Biochemist: A histidine on the last helix of an SRPBCC family protein from Alphaproteobacteria sits among leucines, an isoleucine and a phenylalanine. A 63-residue minibinder is modelled against that patch.

The target is MNKYGEVLEDGSLYFVRELPGDIERAWAWIAEGEKRAQWLCGGGDVQRAGETIKFEFQHKNLTPHEETIPEKYKEMDNGVSFDVDVTACEPPHRLVIWWPSPEGSNEIEFRLSEQNGKVKLELIQRGEIPAEHFLGSCAGWHTHLDIMADKMSGETPKPFWSTHEAFFQEYKARIKDHLASLK

The starting binder is MRKLTKKERELIREALREMRANGYDVDLDDIIAYYFKGDAVILAIDKNGDVKTVVYKIKRRRR

Co-folded model of the target and the binder:
Amino acid sequence: MNKYGEVLEDGSLYFVRELPGDIERAWAWIAEGEKRAQWLCGGGDVQRAGETIKFEFQHKNLTPHEETIPEKYKEMDNGVSFDVDVTACEPPHRLVIWWPSPEGSNEIEFRLSEQNGKVKLELIQRGEIPAEHFLGSCAGWHTHLDIMADKMSGETPKPFWSTHEAFFQEYKARIKDHLASLK
Amino acid sequence: MRKLTKKERELIREALREMRANGYDVDLDDIIAYYFKGDAVILAIDKNGDVKTVVYKIKRRRR
């Protein structure tokens, strides 16, 4: 399974993960604020389309490791919170969230399915991702999804910020290698 | 990452040529992100930590 984010033909950013346990467990880990806080963000429980719920991010709570937050993300050190709109909620298979963005709106879709006795999570980010934020989105989702899979498997995740930075550089290198054929 | 189509590769090259023609000092290695949306390519250009976004639209055939 390719764990790296890919850009689909419509410009959407796509990730896929295999998750342990059954689909109802995986659903709880995206819909319930307490479980979602272990890998992404706390705040409101998702119950139905049409809701506005608060997402509350505290990156220091995602892993047991102490880290110094990188300077470029320093404003997140005390936590970040914002409201999101739930545009679709079809348990246990589909959650769609309208995610605020200063340059436009992003739609985040979580899809859960069962394949070969395993749970597959697909994450699709639609909308305009400013190009200057693209690498951060790739590294961010990759790191958060790895933490989710690790914690659901009973494994200790790697430190958040150092892992995020490593993926940022890795995605940057993959873009350069991919474009090398244009020389 | 998926392979770029022939049209997509040409669009990136055309965007770079047009930026250079307008006096911008840009090279392929300065691109740190891109994606295609509708008839446009969006590029992030990094010059020594100075990042800016450029949007280039497909030009339709003239006449």

Structural biologist: That histidine is H178, and the binder's first residues lie against it. The binder's first strand reaches target F134 and I175. Every structure and binding effect here is a prediction and may be mistaken.

Biochemist: Each mutant is compared with the template, the best design so far. What do binder mutations M1Y and I42E do?

Structural biologist: The mutant is predicted to bind better and becomes the template. In the binder's opening loop, M1 touches target I175 and H178. Y1 adds V7, F134 and a backbone hydrogen bond to H178, although binder Y34 lets go of H178. On the second strand, I42 grazes target A131, while E42 holds no lasting contact. The broad ring plausibly suits this hydrophobic patch, but the mutations aren't separated here.

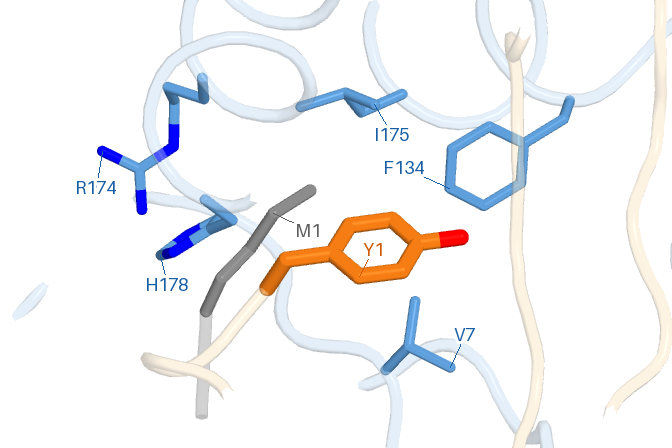
M1Y, with the old side chain in gray, the new in orange, and target V7, F134, I175 and H178 in blue. Here and below, any dashes link polar atoms that lie close in one sampled model; the text follows the consensus of the predictions, so the two can differ.

Biochemist: What about Y34M, Y35S and D46E?

Structural biologist: They are expected to enhance affinity greatly, and all carry forward. On the first strand, M34 keeps the tyrosine's contact with target L179 but gives up I175. S35 trades packing on target F134 for P130, A131 and a hydrogen bond to the I129 backbone. On the second strand, the longer E46 forms a salt bridge with target K172, which D46 doesn't hold in the template. Binder R2 also gains target V7, L8 and E128. Smaller side chains may let the strand settle closer, though the credit is shared.

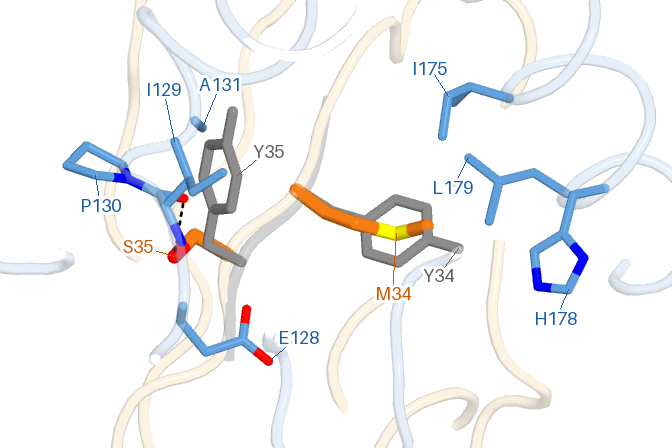
Y35S and Y34M near target I129, P130, A131 and L179, with the old binder laid onto the new pose.

Biochemist: And R9Q, I31A and S35R?

Structural biologist: That mutant ranks far lower. Q9, on the first helix, still touches target L182. In the loop, A31 only brushes target L179, which I31 rests against. R35 lies on target E128, I129 and P130 but lacks serine's hydrogen bond, and binder R2 and F36 both lose E128. Lost packing or crowding at that target loop could be responsible.

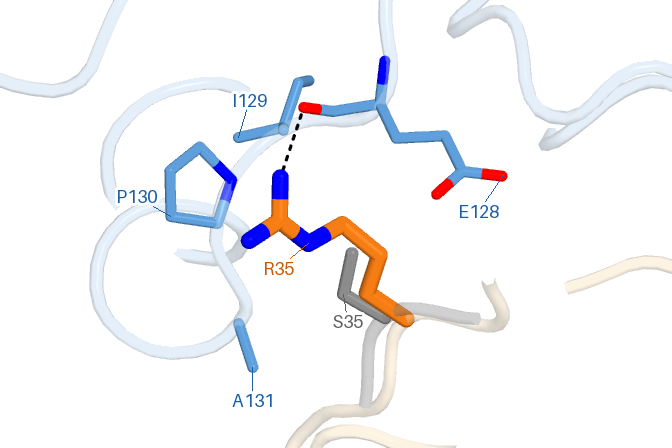
S35R beside target E128, I129, P130 and A131.

Biochemist: Does F36Y, one added hydroxyl, matter?

Structural biologist: It is predicted to be strongly deleterious, with no reliable placement of the binder. F36, on the first strand, hydrogen bonds to target E128 through its backbone, which tyrosine could also do, so the contacts don't explain this.

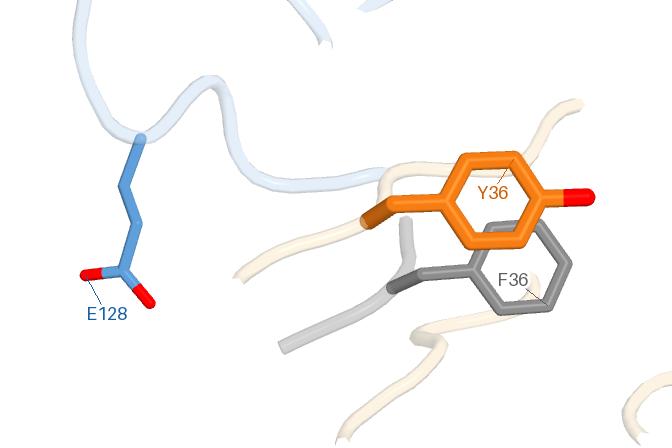
F36Y beside target E128.

Biochemist: How about R13Y with F36N?

Structural biologist: Again the mutant ranks far lower, and its pose is uncertain. Helix residue R13 only skims target L182 in the template. Given F36Y, I suspect position 36, perhaps because phenylalanine supports the binder's fold, but R13Y could contribute.

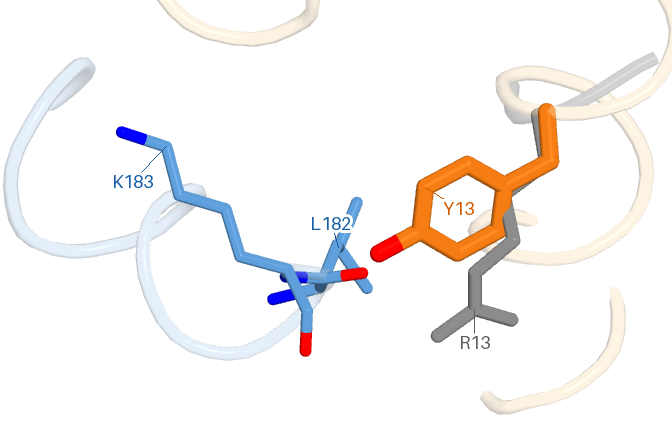
R13Y near target L182 and K183, with the mutant laid onto the template's pose.

Biochemist: Suppose R13Y comes with L4F and E42D.

Structural biologist: That is expected to hurt badly, and no convincing complex emerges. Loop residue L4 lightly touches target H178 and L179. E42 by now lies against target A131 and hydrogen bonds to its backbone, which a shorter aspartate might not reach. The new aromatic rings could equally be at fault.

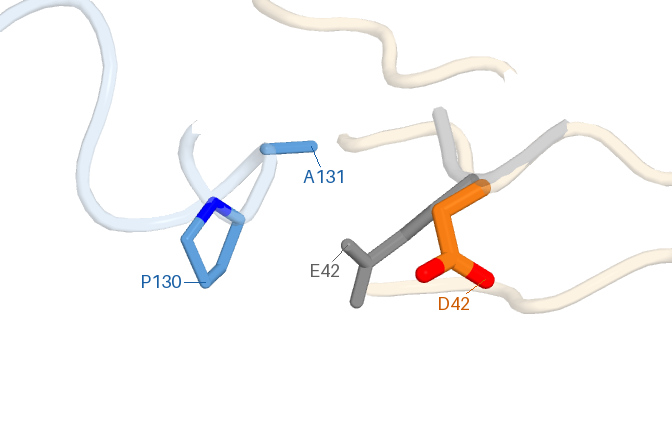
E42D near target P130 and A131, with the mutant laid onto the template's pose.

Biochemist: What does R9Q do alone?

Structural biologist: It is predicted to be beneficial and joins the template. Both side chains lie against target L182, and binder I12 loses its contact there, so the contacts offer no explanation. The result does point to I31A or S35R as the trouble in the earlier combination.

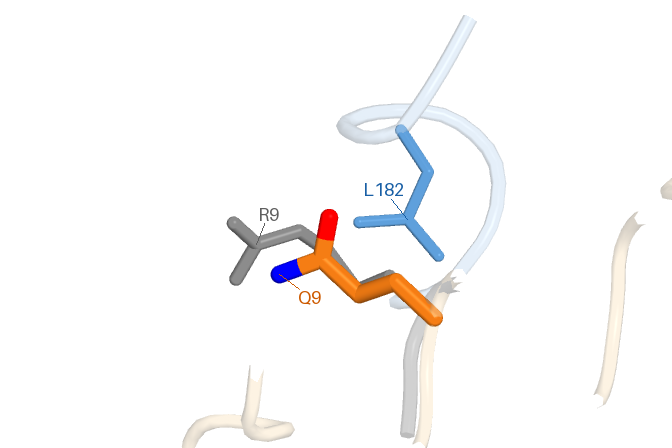
R9Q beside target L182.

Biochemist: And Y1M, restoring the methionine?

Structural biologist: The mutant is predicted to bind much worse. M1 keeps target F134, I175 and H178 but misses V7. Binder R2 and F36 lose their links to target E128, and S35 leaves P130. This isolates the tyrosine, which seems to steady its neighbours by spanning the target's V7 strand and its helices.

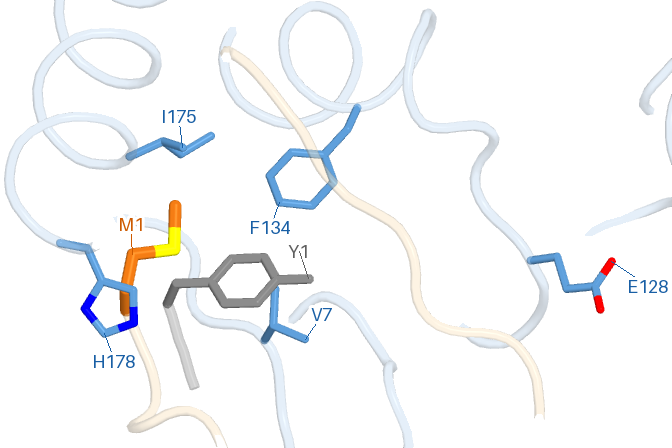
Y1M among target V7, E128, F134, I175 and H178.

Biochemist: What happens with D29Y and F36R?

Structural biologist: They are expected to reduce affinity sharply, leaving no dependable pose. Loop residue D29 has a backbone hydrogen bond to target K176 and a salt bridge with K183, and tyrosine cannot supply the charge. But F36 is replaced again, so the cause is ambiguous.

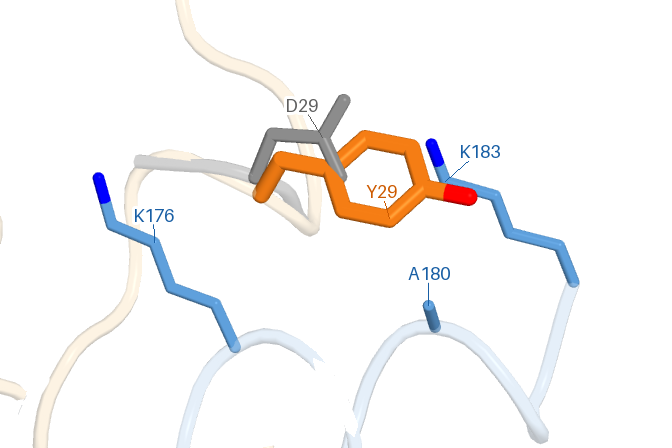
D29Y near target K176, A180 and K183, with the mutant laid onto the template's pose.

Biochemist: Take Y1Q, R2L and A33L.

Structural biologist: This mutant ranks far lower and can't be placed with confidence. Glutamine lacks Y1's ring. R2 lies along target V7, L8 and E9 and pairs with the charge of E128, as leucine cannot. A33, on the first strand, fits against target A131 and F134, where leucine may be too bulky. Any of these might matter.

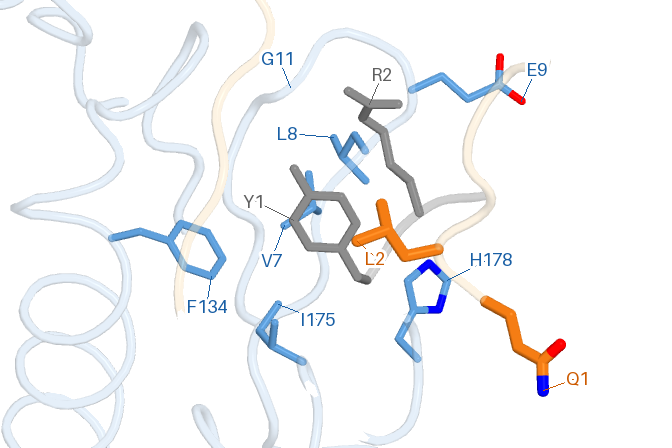
R2L and Y1Q near target V7, L8, E9, F134 and H178, with the mutant laid onto the template's pose.

Biochemist: And Y1L, D27W and A44Y?

Structural biologist: Together they are predicted to be deleterious. L1 retains target I175 and H178 but loses V7 and F134. Position 27 has no stable contact with either side chain. On the second strand, Y44 adds target E132 to alanine's contact with A131, apparently too little to offset the missing ring.

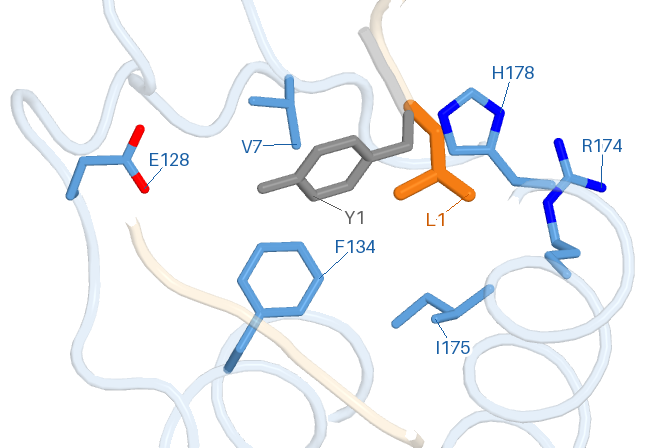
Y1L among target V7, F134, I175 and H178.

Biochemist: What of Y1M with I31V and A33G?

Structural biologist: It is expected to hurt considerably. M1 again misses target V7, while V31 preserves the L179 contact. Without a methyl group, G33 loses target F134 and hardly reaches A131. Y1M alone already ranks far lower, so the other mutations' share is unclear.

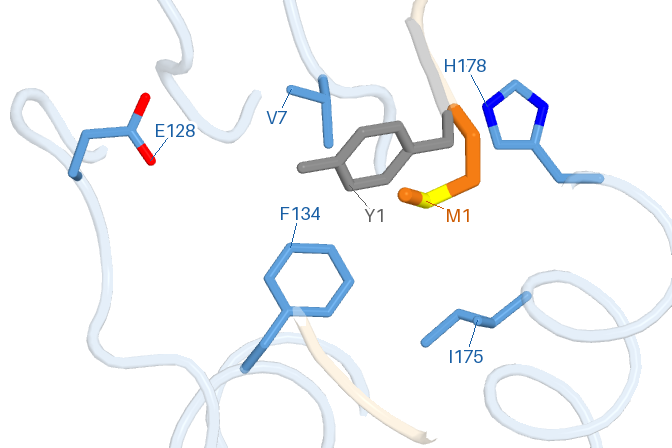
Y1M near target V7, F134, I175 and H178.

Biochemist: And Y1M and A33G with S35Y?

Structural biologist: Much worse binding is predicted. M1 gains a backbone hydrogen bond to target E6 but loses V7, and G33 makes only glancing contacts. Y35 rests on target E128, giving up I129, P130 and A131, while binder R2 loses its salt bridge. That fits a preference for a small residue at 35, without isolating it.

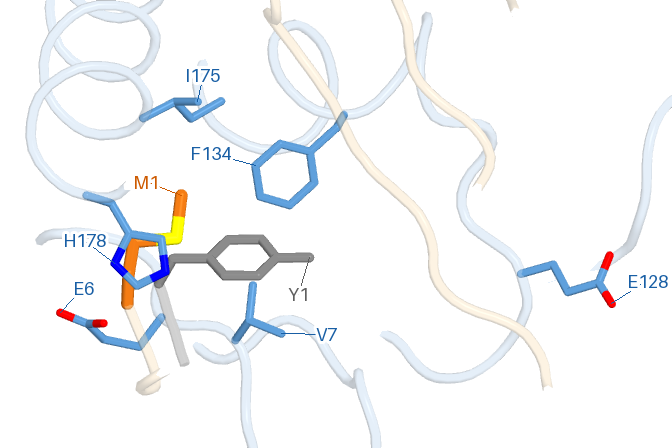
Y1M near target E6, V7, F134, I175 and H178.

Biochemist: How does Y1M fare with I12V and K57R?

Structural biologist: It ranks far lower. M1 leaves its patch for target Y171, and binder R2 comes away from V7, L8 and E9. Helix residue 12 loses a faint touch on target L179, and position 57, on the third strand, makes no sustained contact either way. The displaced opening loop is the likeliest cause.

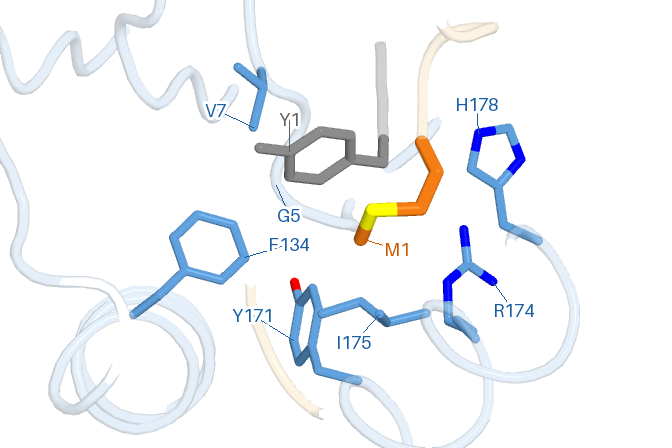
Y1M near target V7, F134, Y171 and H178.

Biochemist: What about Q9I and D29W?

Structural biologist: The pair is expected to reduce affinity. I9 touches target L182 just as Q9 does. W29 keeps the backbone bond to target K176 but loses the K183 salt bridge, and binder L28 also leaves K183. That lysine probably favors an acidic partner, though Q9I may contribute.

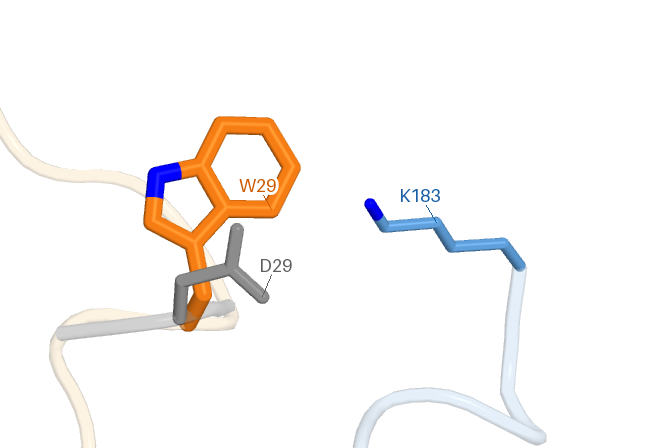
D29W beside target K183.

Biochemist: Which design is best overall?

Structural biologist: The template carrying M1Y, R9Q, Y34M, Y35S, I42E and D46E. It ranks far higher than the start, with a confidently predicted interface.

Its sequence is YRKLTKKEQELIREALREMRANGYDVDLDDIIAMSFKGDAVELAIEKNGDVKTVVYKIKRRRR

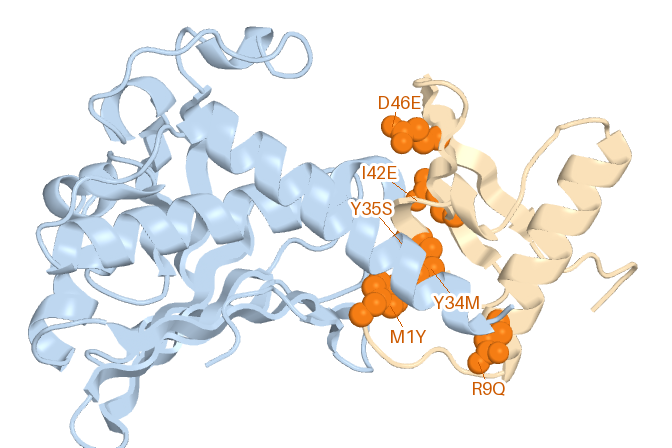
The final complex, with the target pale blue, the binder pale orange and side chains that differ from the start as orange spheres.

Biochemist: So what does this target want?

Structural biologist: Most clearly, the predictions favor tyrosine at binder position 1, spanning target V7, F134, I175 and H178, with R2 beside it pairing with target E128. Hydrophobic L28, I31, I32 and M34 cover target L135, L179 and L182, and glutamine is preferred to arginine at 9. Small A33 and S35 fit around target A131, whose backbone bonds to binder E42. Acidic D29 and E46 meet target K183 and K172.

The predictions argue against losing the ring at 1 or replacing F36, even with tyrosine. More tentatively, since the evidence comes from combined mutations, they disfavor bulk at 35, trimming 31 or 33, and aromatic residues at 13 or 29.